The target was sarcosine oxidase subunit gamma from Hyphomicrobiales: MAENAKKPSEGLEPSEGLTPPERRTPLALRQSVEGAPGTLRLAETPFAGKFILRLDPARGGEAFREAAGLDLPAAPLMSVVNGERVVFWLGPDEFLLLVPEAEAAAFAEGVEKGLAGEHHQLVDVSDYYTAIEISGRKAREALMKLTTLDLHPRGFPVGCVAGSNFARAQGWLWLEHGEEETARFRLYVRWSMADYLWCVLADAGREWGVPEQIPAADETFLTESVHSKKA

The starting binder was a nanobody (VHH): EVQLVESGGGLVQPGGSLTLSCAASGFTVSDYIMAWYRQAPGKKRELVAAIEDDGIKEYMDSVKGRFTISRDNAKNSVYLQMNSLRAEDTAVYYCARVNLGRRADISWGQGTLVTVSS

Residues are numbered sequentially along each chain, not by an antibody scheme. The site centred on target loop residue Tyr128, which touched binder Ile33, Leu47, Val98 and Leu100 and hydrogen-bonded to binder Tyr37. The binder's CDR2 met target Arg190 and Ser192, while CDR3 lay against target strand residues Ile52, Arg54, Glu94, Gln121 and Val123.

All structures and binding effects here came from computation rather than measurement. Each variant was built on and compared with the reference, the best design up to that point.

## Variant 1: Glu52His/Arg103Glu

Glu52His/Arg103Glu made the nanobody far less likely to bind, by the model. Binder Glu52 had formed a salt bridge with target Arg190 and a hydrogen bond with Ser192, while binder Arg103 had paired with target Asp93. The variant could not be placed reliably. Losing either charge pair might have been responsible.

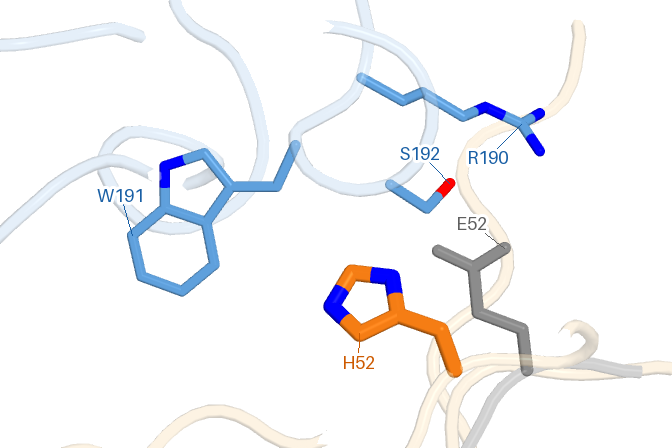
Glu52His beside target Arg190, Trp191 and Ser192, with the old side chain gray, the new one orange and target residues blue. The close-ups each come from a single predicted structure, whose polar contacts are dashed; the discussion ignores those that don't recur across predictions.

## Variant 2: Glu58Met

Glu58Met, in CDR2, was expected to enhance affinity and became the reference. Glutamate had only grazed target Trp191 and Ser192, whereas methionine, in a shifted pose, packed against Tyr128 and Trp191. A flexible nonpolar chain probably suited these aromatic rings better than a carboxylate.

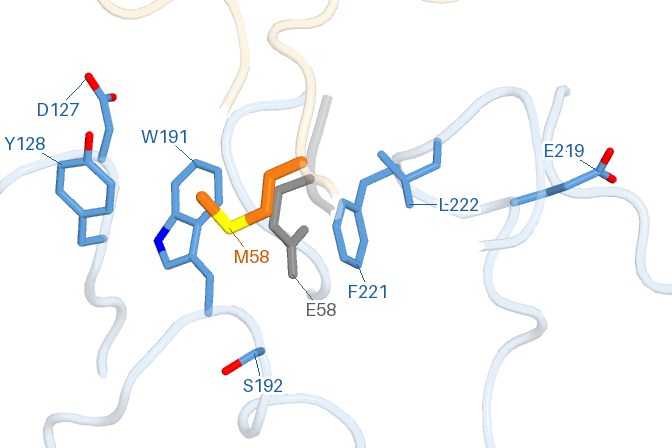
Glu58Met among target residues including Tyr128, Trp191 and Ser192.

## Variant 3: Lys57Leu

Lys57Leu left predicted affinity about the same and was not kept. This CDR2 lysine had brushed target Phe221, Leu222 and Val226, and leucine merely skimmed Thr220. The pose moved and binder Asp61 gained a salt bridge with target Arg24, without net benefit.

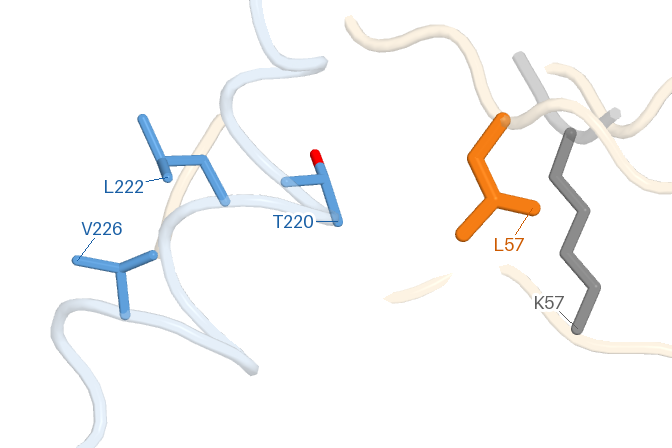
Lys57Leu near target Thr220, Leu222 and Val226.

## Variant 4: Ile33Tyr/Glu52Arg

With Ile33Tyr/Glu52Arg, affinity was expected to fall sharply. No dependable pose emerged. Arginine put a positive charge where the binder had paired with target Arg190, and the larger CDR1 tyrosine may have crowded target Tyr128. The two effects could not be separated.

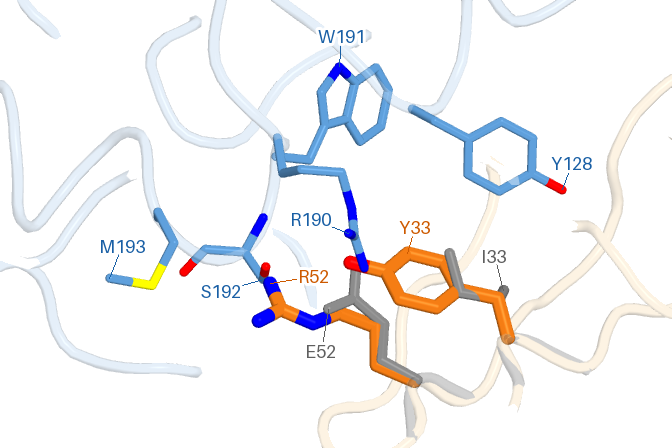
Ile33Tyr/Glu52Arg laid onto the reference pose, near target Tyr128, Arg190 and Ser192.

## Variant 5: Ile33Leu/Asp105Ser

Ile33Leu/Asp105Ser was about as likely to bind as the reference, by the model, and was set aside. Leucine preserved the packing against target Tyr128, while serine gave up the CDR3 hydrogen bond to target Gln121. That bond may have mattered little, or been offset by the salt bridge that binder Asp61 gained with target Arg24.

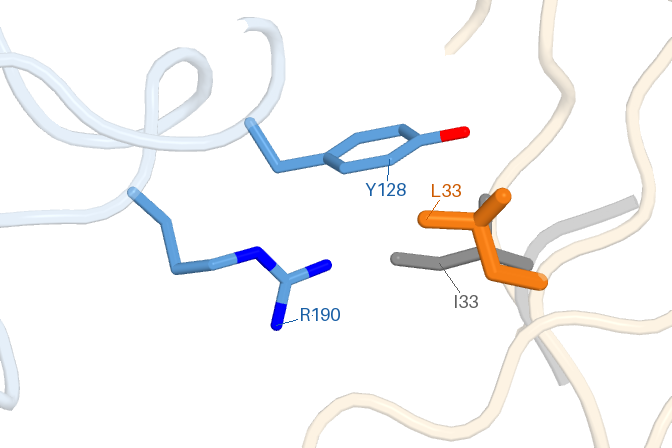
Ile33Leu beside target Tyr128 and Arg190.

## Variant 6: Lys57Ile/Ile106Val

Lys57Ile/Ile106Val was expected to reduce affinity. Binder position 57 stayed at the margin of the site, but shortening CDR3 residue 106 left it scarcely reaching target Val123, against which isoleucine had packed. That lost nonpolar contact seemed the likelier cause, though neither edit was tried alone.

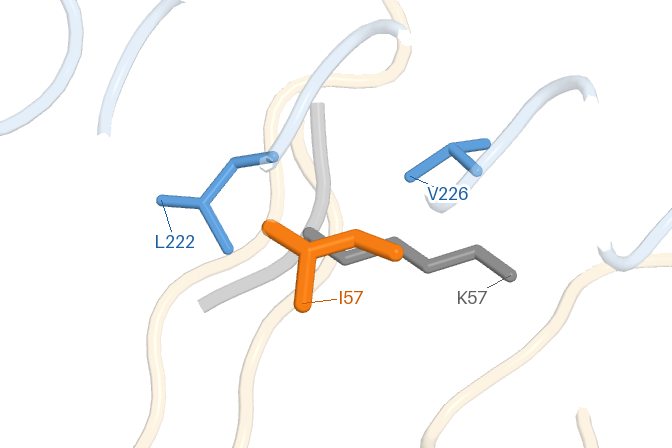
Lys57Ile near target Leu222 and Val226.

## Variant 7: Glu52Gly/Met58Ile

By the model, Glu52Gly/Met58Ile was much less likely to bind. Glycine offered nothing in place of the bonds to target Arg190 and Ser192. Isoleucine still lay against target Trp191 but lost Tyr128. Both the polar and the nonpolar losses could have contributed.

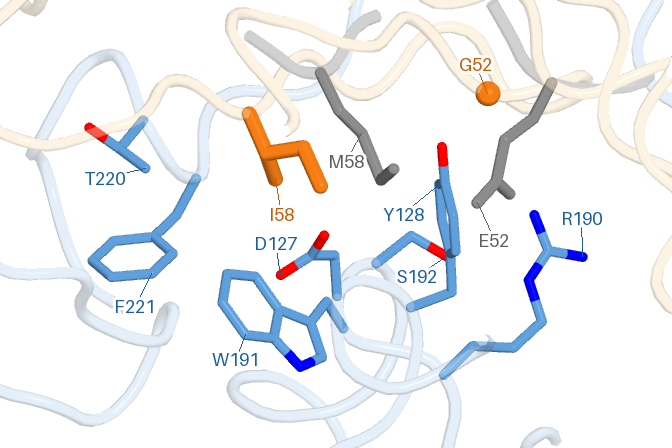
Glu52Gly/Met58Ile with target Tyr128, Arg190, Trp191 and Ser192.

## Variant 8: Glu52Leu/Val98Ile

Glu52Leu/Val98Ile brought a large drop in expected affinity, and its placement on the target was uncertain. Leucine could not reproduce glutamate's bonds to target Arg190 and Ser192. The extra carbon at CDR3 position 98 might also have disturbed the fit around target Tyr128.

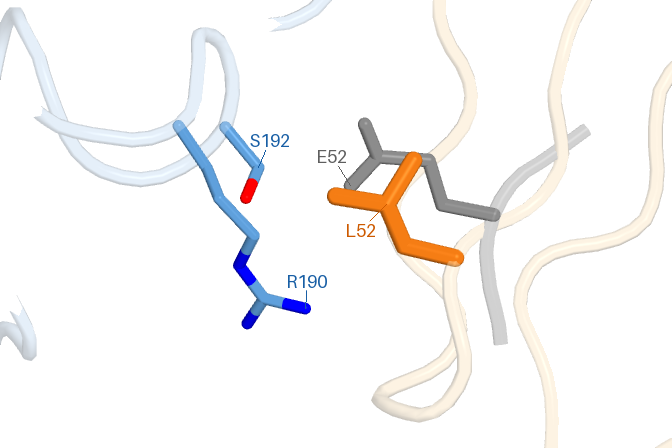
Glu52Leu beside target Arg190 and Ser192.

## Variant 9: Arg102Thr/Arg103Asp

Arg102Thr/Arg103Asp, in CDR3, made binding less likely, by the model. Binder Arg103 had packed against target Arg54 despite their like charges, and aspartate made only glancing contact, with no salt bridge. Binder position 102 was peripheral before and after. The long arginine's packing may have been worth more than a complementary charge on a short side chain.

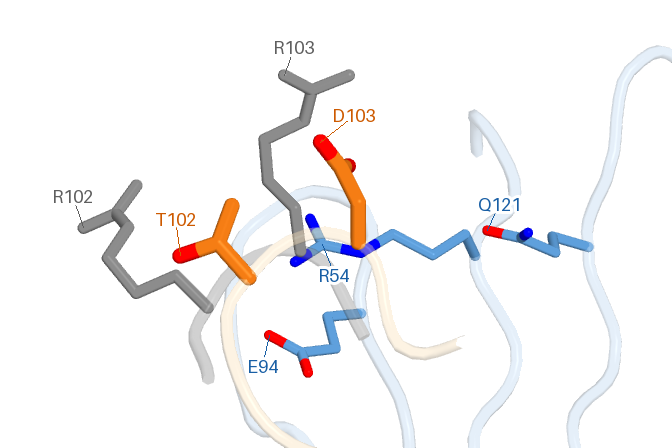
Arg102Thr/Arg103Asp near target Arg54, Glu94 and Gln121.

## Variant 10: Leu100Ile/Asp105Ile

Leu100Ile/Asp105Ile was expected to reduce affinity greatly. Binder Leu100 had rested against target Val125, Tyr128, Tyr129 and Arg190, and binder Asp105 had hydrogen-bonded to target Gln121. Without a trustworthy new pose, the contacts could not show which CDR3 edit was at fault.

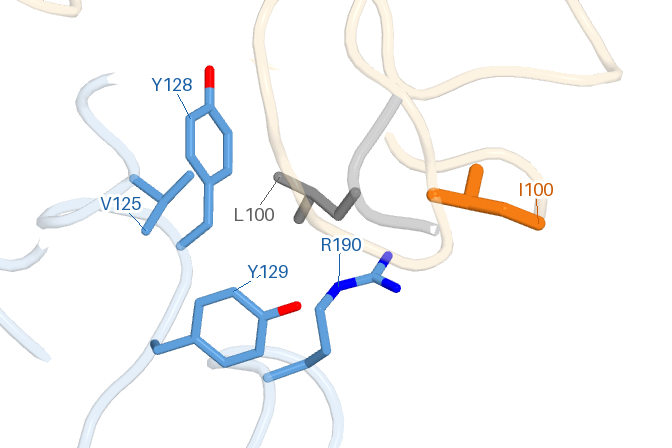
Leu100Ile laid onto the reference pose, with target Val125, Tyr128, Tyr129 and Arg190.

## Variant 11: Asp53Glu/Leu100Ile

Asp53Glu/Leu100Ile was more likely to bind, by the model, and both edits joined Met58 in the reference. In CDR2, the longer glutamate formed a salt bridge with target Arg190, which aspartate had hardly reached. Binder Ile100 kept leucine's packing partners and added a backbone hydrogen bond to target Tyr129. As the pose shifted, binder Asp61 paired with target Arg24 and binder Ala104 met target Val123.

Neither edit could be credited alone. However, the acceptance of Ile100 here suggested that Asp105Ile had been the liability in variant 10.

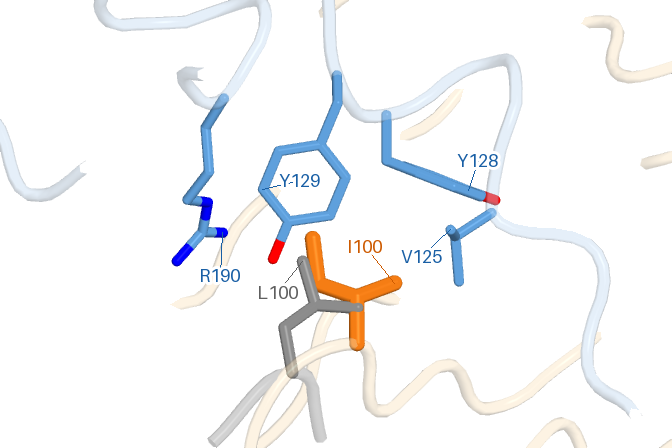
Leu100Ile with target Val125, Tyr128, Tyr129 and Arg190.

## Variant 12: Glu52Asp/Arg102Pro

Glu52Asp/Arg102Pro was expected to enhance affinity and was carried forward. The shorter Asp52 lost the salt bridge to target Arg190, but kept the hydrogen bond to Ser192 and packed against Trp191. Binder Glu53, already paired with that arginine, plausibly made the exchange affordable.

Proline, like the arginine it replaced, only skirted target Glu94, though it may have stiffened CDR3. In the adjusted pose, binder Ile33 reached target Trp191, binder Met58 reached target Asp127, and binder Ala104 made a backbone hydrogen bond to target Glu94. Either edit could have produced these gains.

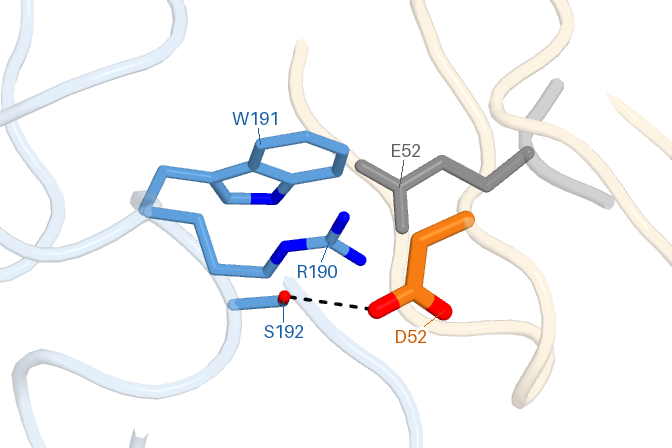
Glu52Asp beside target Arg190, Trp191 and Ser192.

## Variant 13: Glu53Tyr/Asp54Val

Glu53Tyr/Asp54Val left the design far less likely to bind, by the model. Tyrosine packed against target Arg190 and hydrogen-bonded to it, but the salt bridge was gone. Binder position 54 had no consistent contact in either form. Removing two acids near that arginine probably cost more than the ring supplied, although valine might also have strained CDR2.

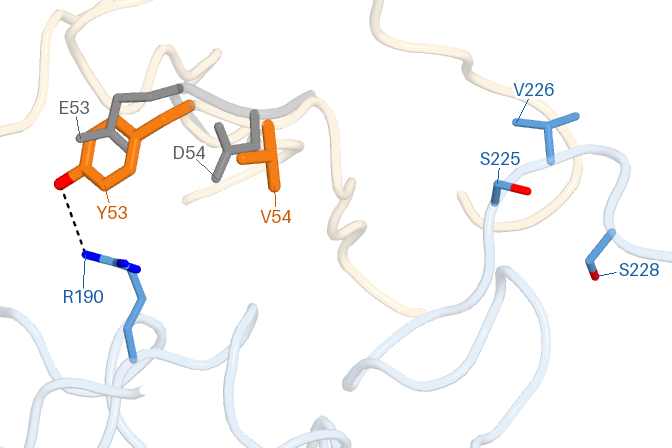
Glu53Tyr/Asp54Val near target Arg190, Ser225, Val226 and Ser228.

## Variant 14: Lys57Thr

Lys57Thr made no appreciable difference to expected affinity, so the reference stood. Lysine's packing against target Glu224 gave way to a backbone hydrogen bond with target Trp191. As with leucine earlier, the identity of this side chain appeared to matter little.

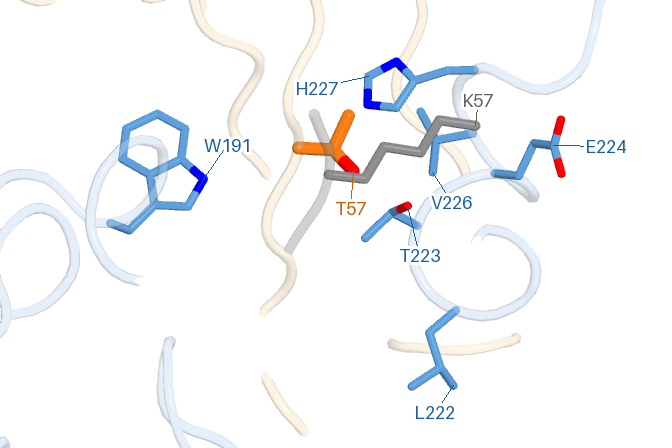
Lys57Thr among target residues including Trp191, Thr223 and Glu224.

## Variant 15: Ile33Val/Ile100Met

Reduced affinity was expected from Ile33Val/Ile100Met, which was dropped. Valine retained contact with target Tyr128 and Trp191. Methionine lost the packing against target Val125 and the backbone hydrogen bond to Tyr129, making it the more probable cause, although the edits were not separated.

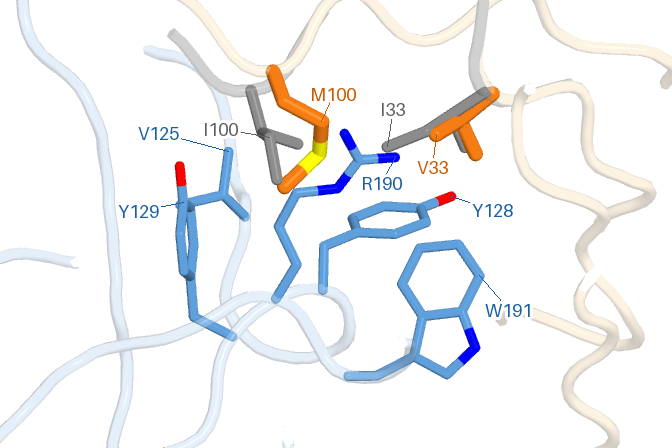
Ile33Val/Ile100Met with target Val125, Tyr128, Tyr129, Arg190 and Trp191.

## The resulting design

The best design was variant 12, carrying Glu52Asp/Asp53Glu/Glu58Met/Leu100Ile/Arg102Pro. By the model, it was far more likely to bind than the starting nanobody.

Its sequence was: EVQLVESGGGLVQPGGSLTLSCAASGFTVSDYIMAWYRQAPGKKRELVAAIDEDGIKMYMDSVKGRFTISRDNAKNSVYLQMNSLRAEDTAVYYCARVNIGPRADISWGQGTLVTVSS

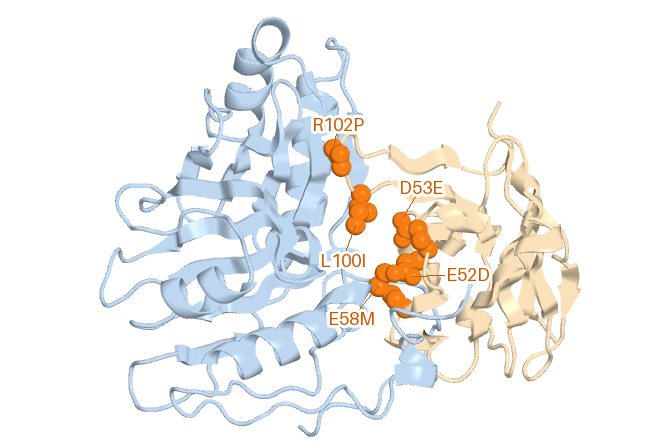
The whole final complex, with the target pale blue, the binder pale orange and side chains that differ from the start as orange spheres.

## What the predictions favored

The predictions favored nonpolar side chains around target Tyr128 and Trp191: methionine at binder position 58, isoleucine or leucine at 33, and isoleucine at 100, where it also reached target Val125 and Tyr129. Of the retained edits, only Glu58Met was tried alone. Binder Tyr37, Leu47 and Val98 completed this patch, and binder Ile106 covered target Val123.

Near target Arg190 and Ser192 the preference was for acids, with binder Glu53 supplying the salt bridge and Asp52 the hydrogen bond. Binder position 57 tolerated leucine or threonine, and 102 accepted proline.

The changes to avoid were all seen in paired edits. Predicted affinity fell steeply whenever binder position 52 or 53 lost its acid, and when 105 became isoleucine, though serine there was tolerated. Variants with an acid at 103, isoleucine at 58, methionine at 100 or valine at 106 were also disfavored.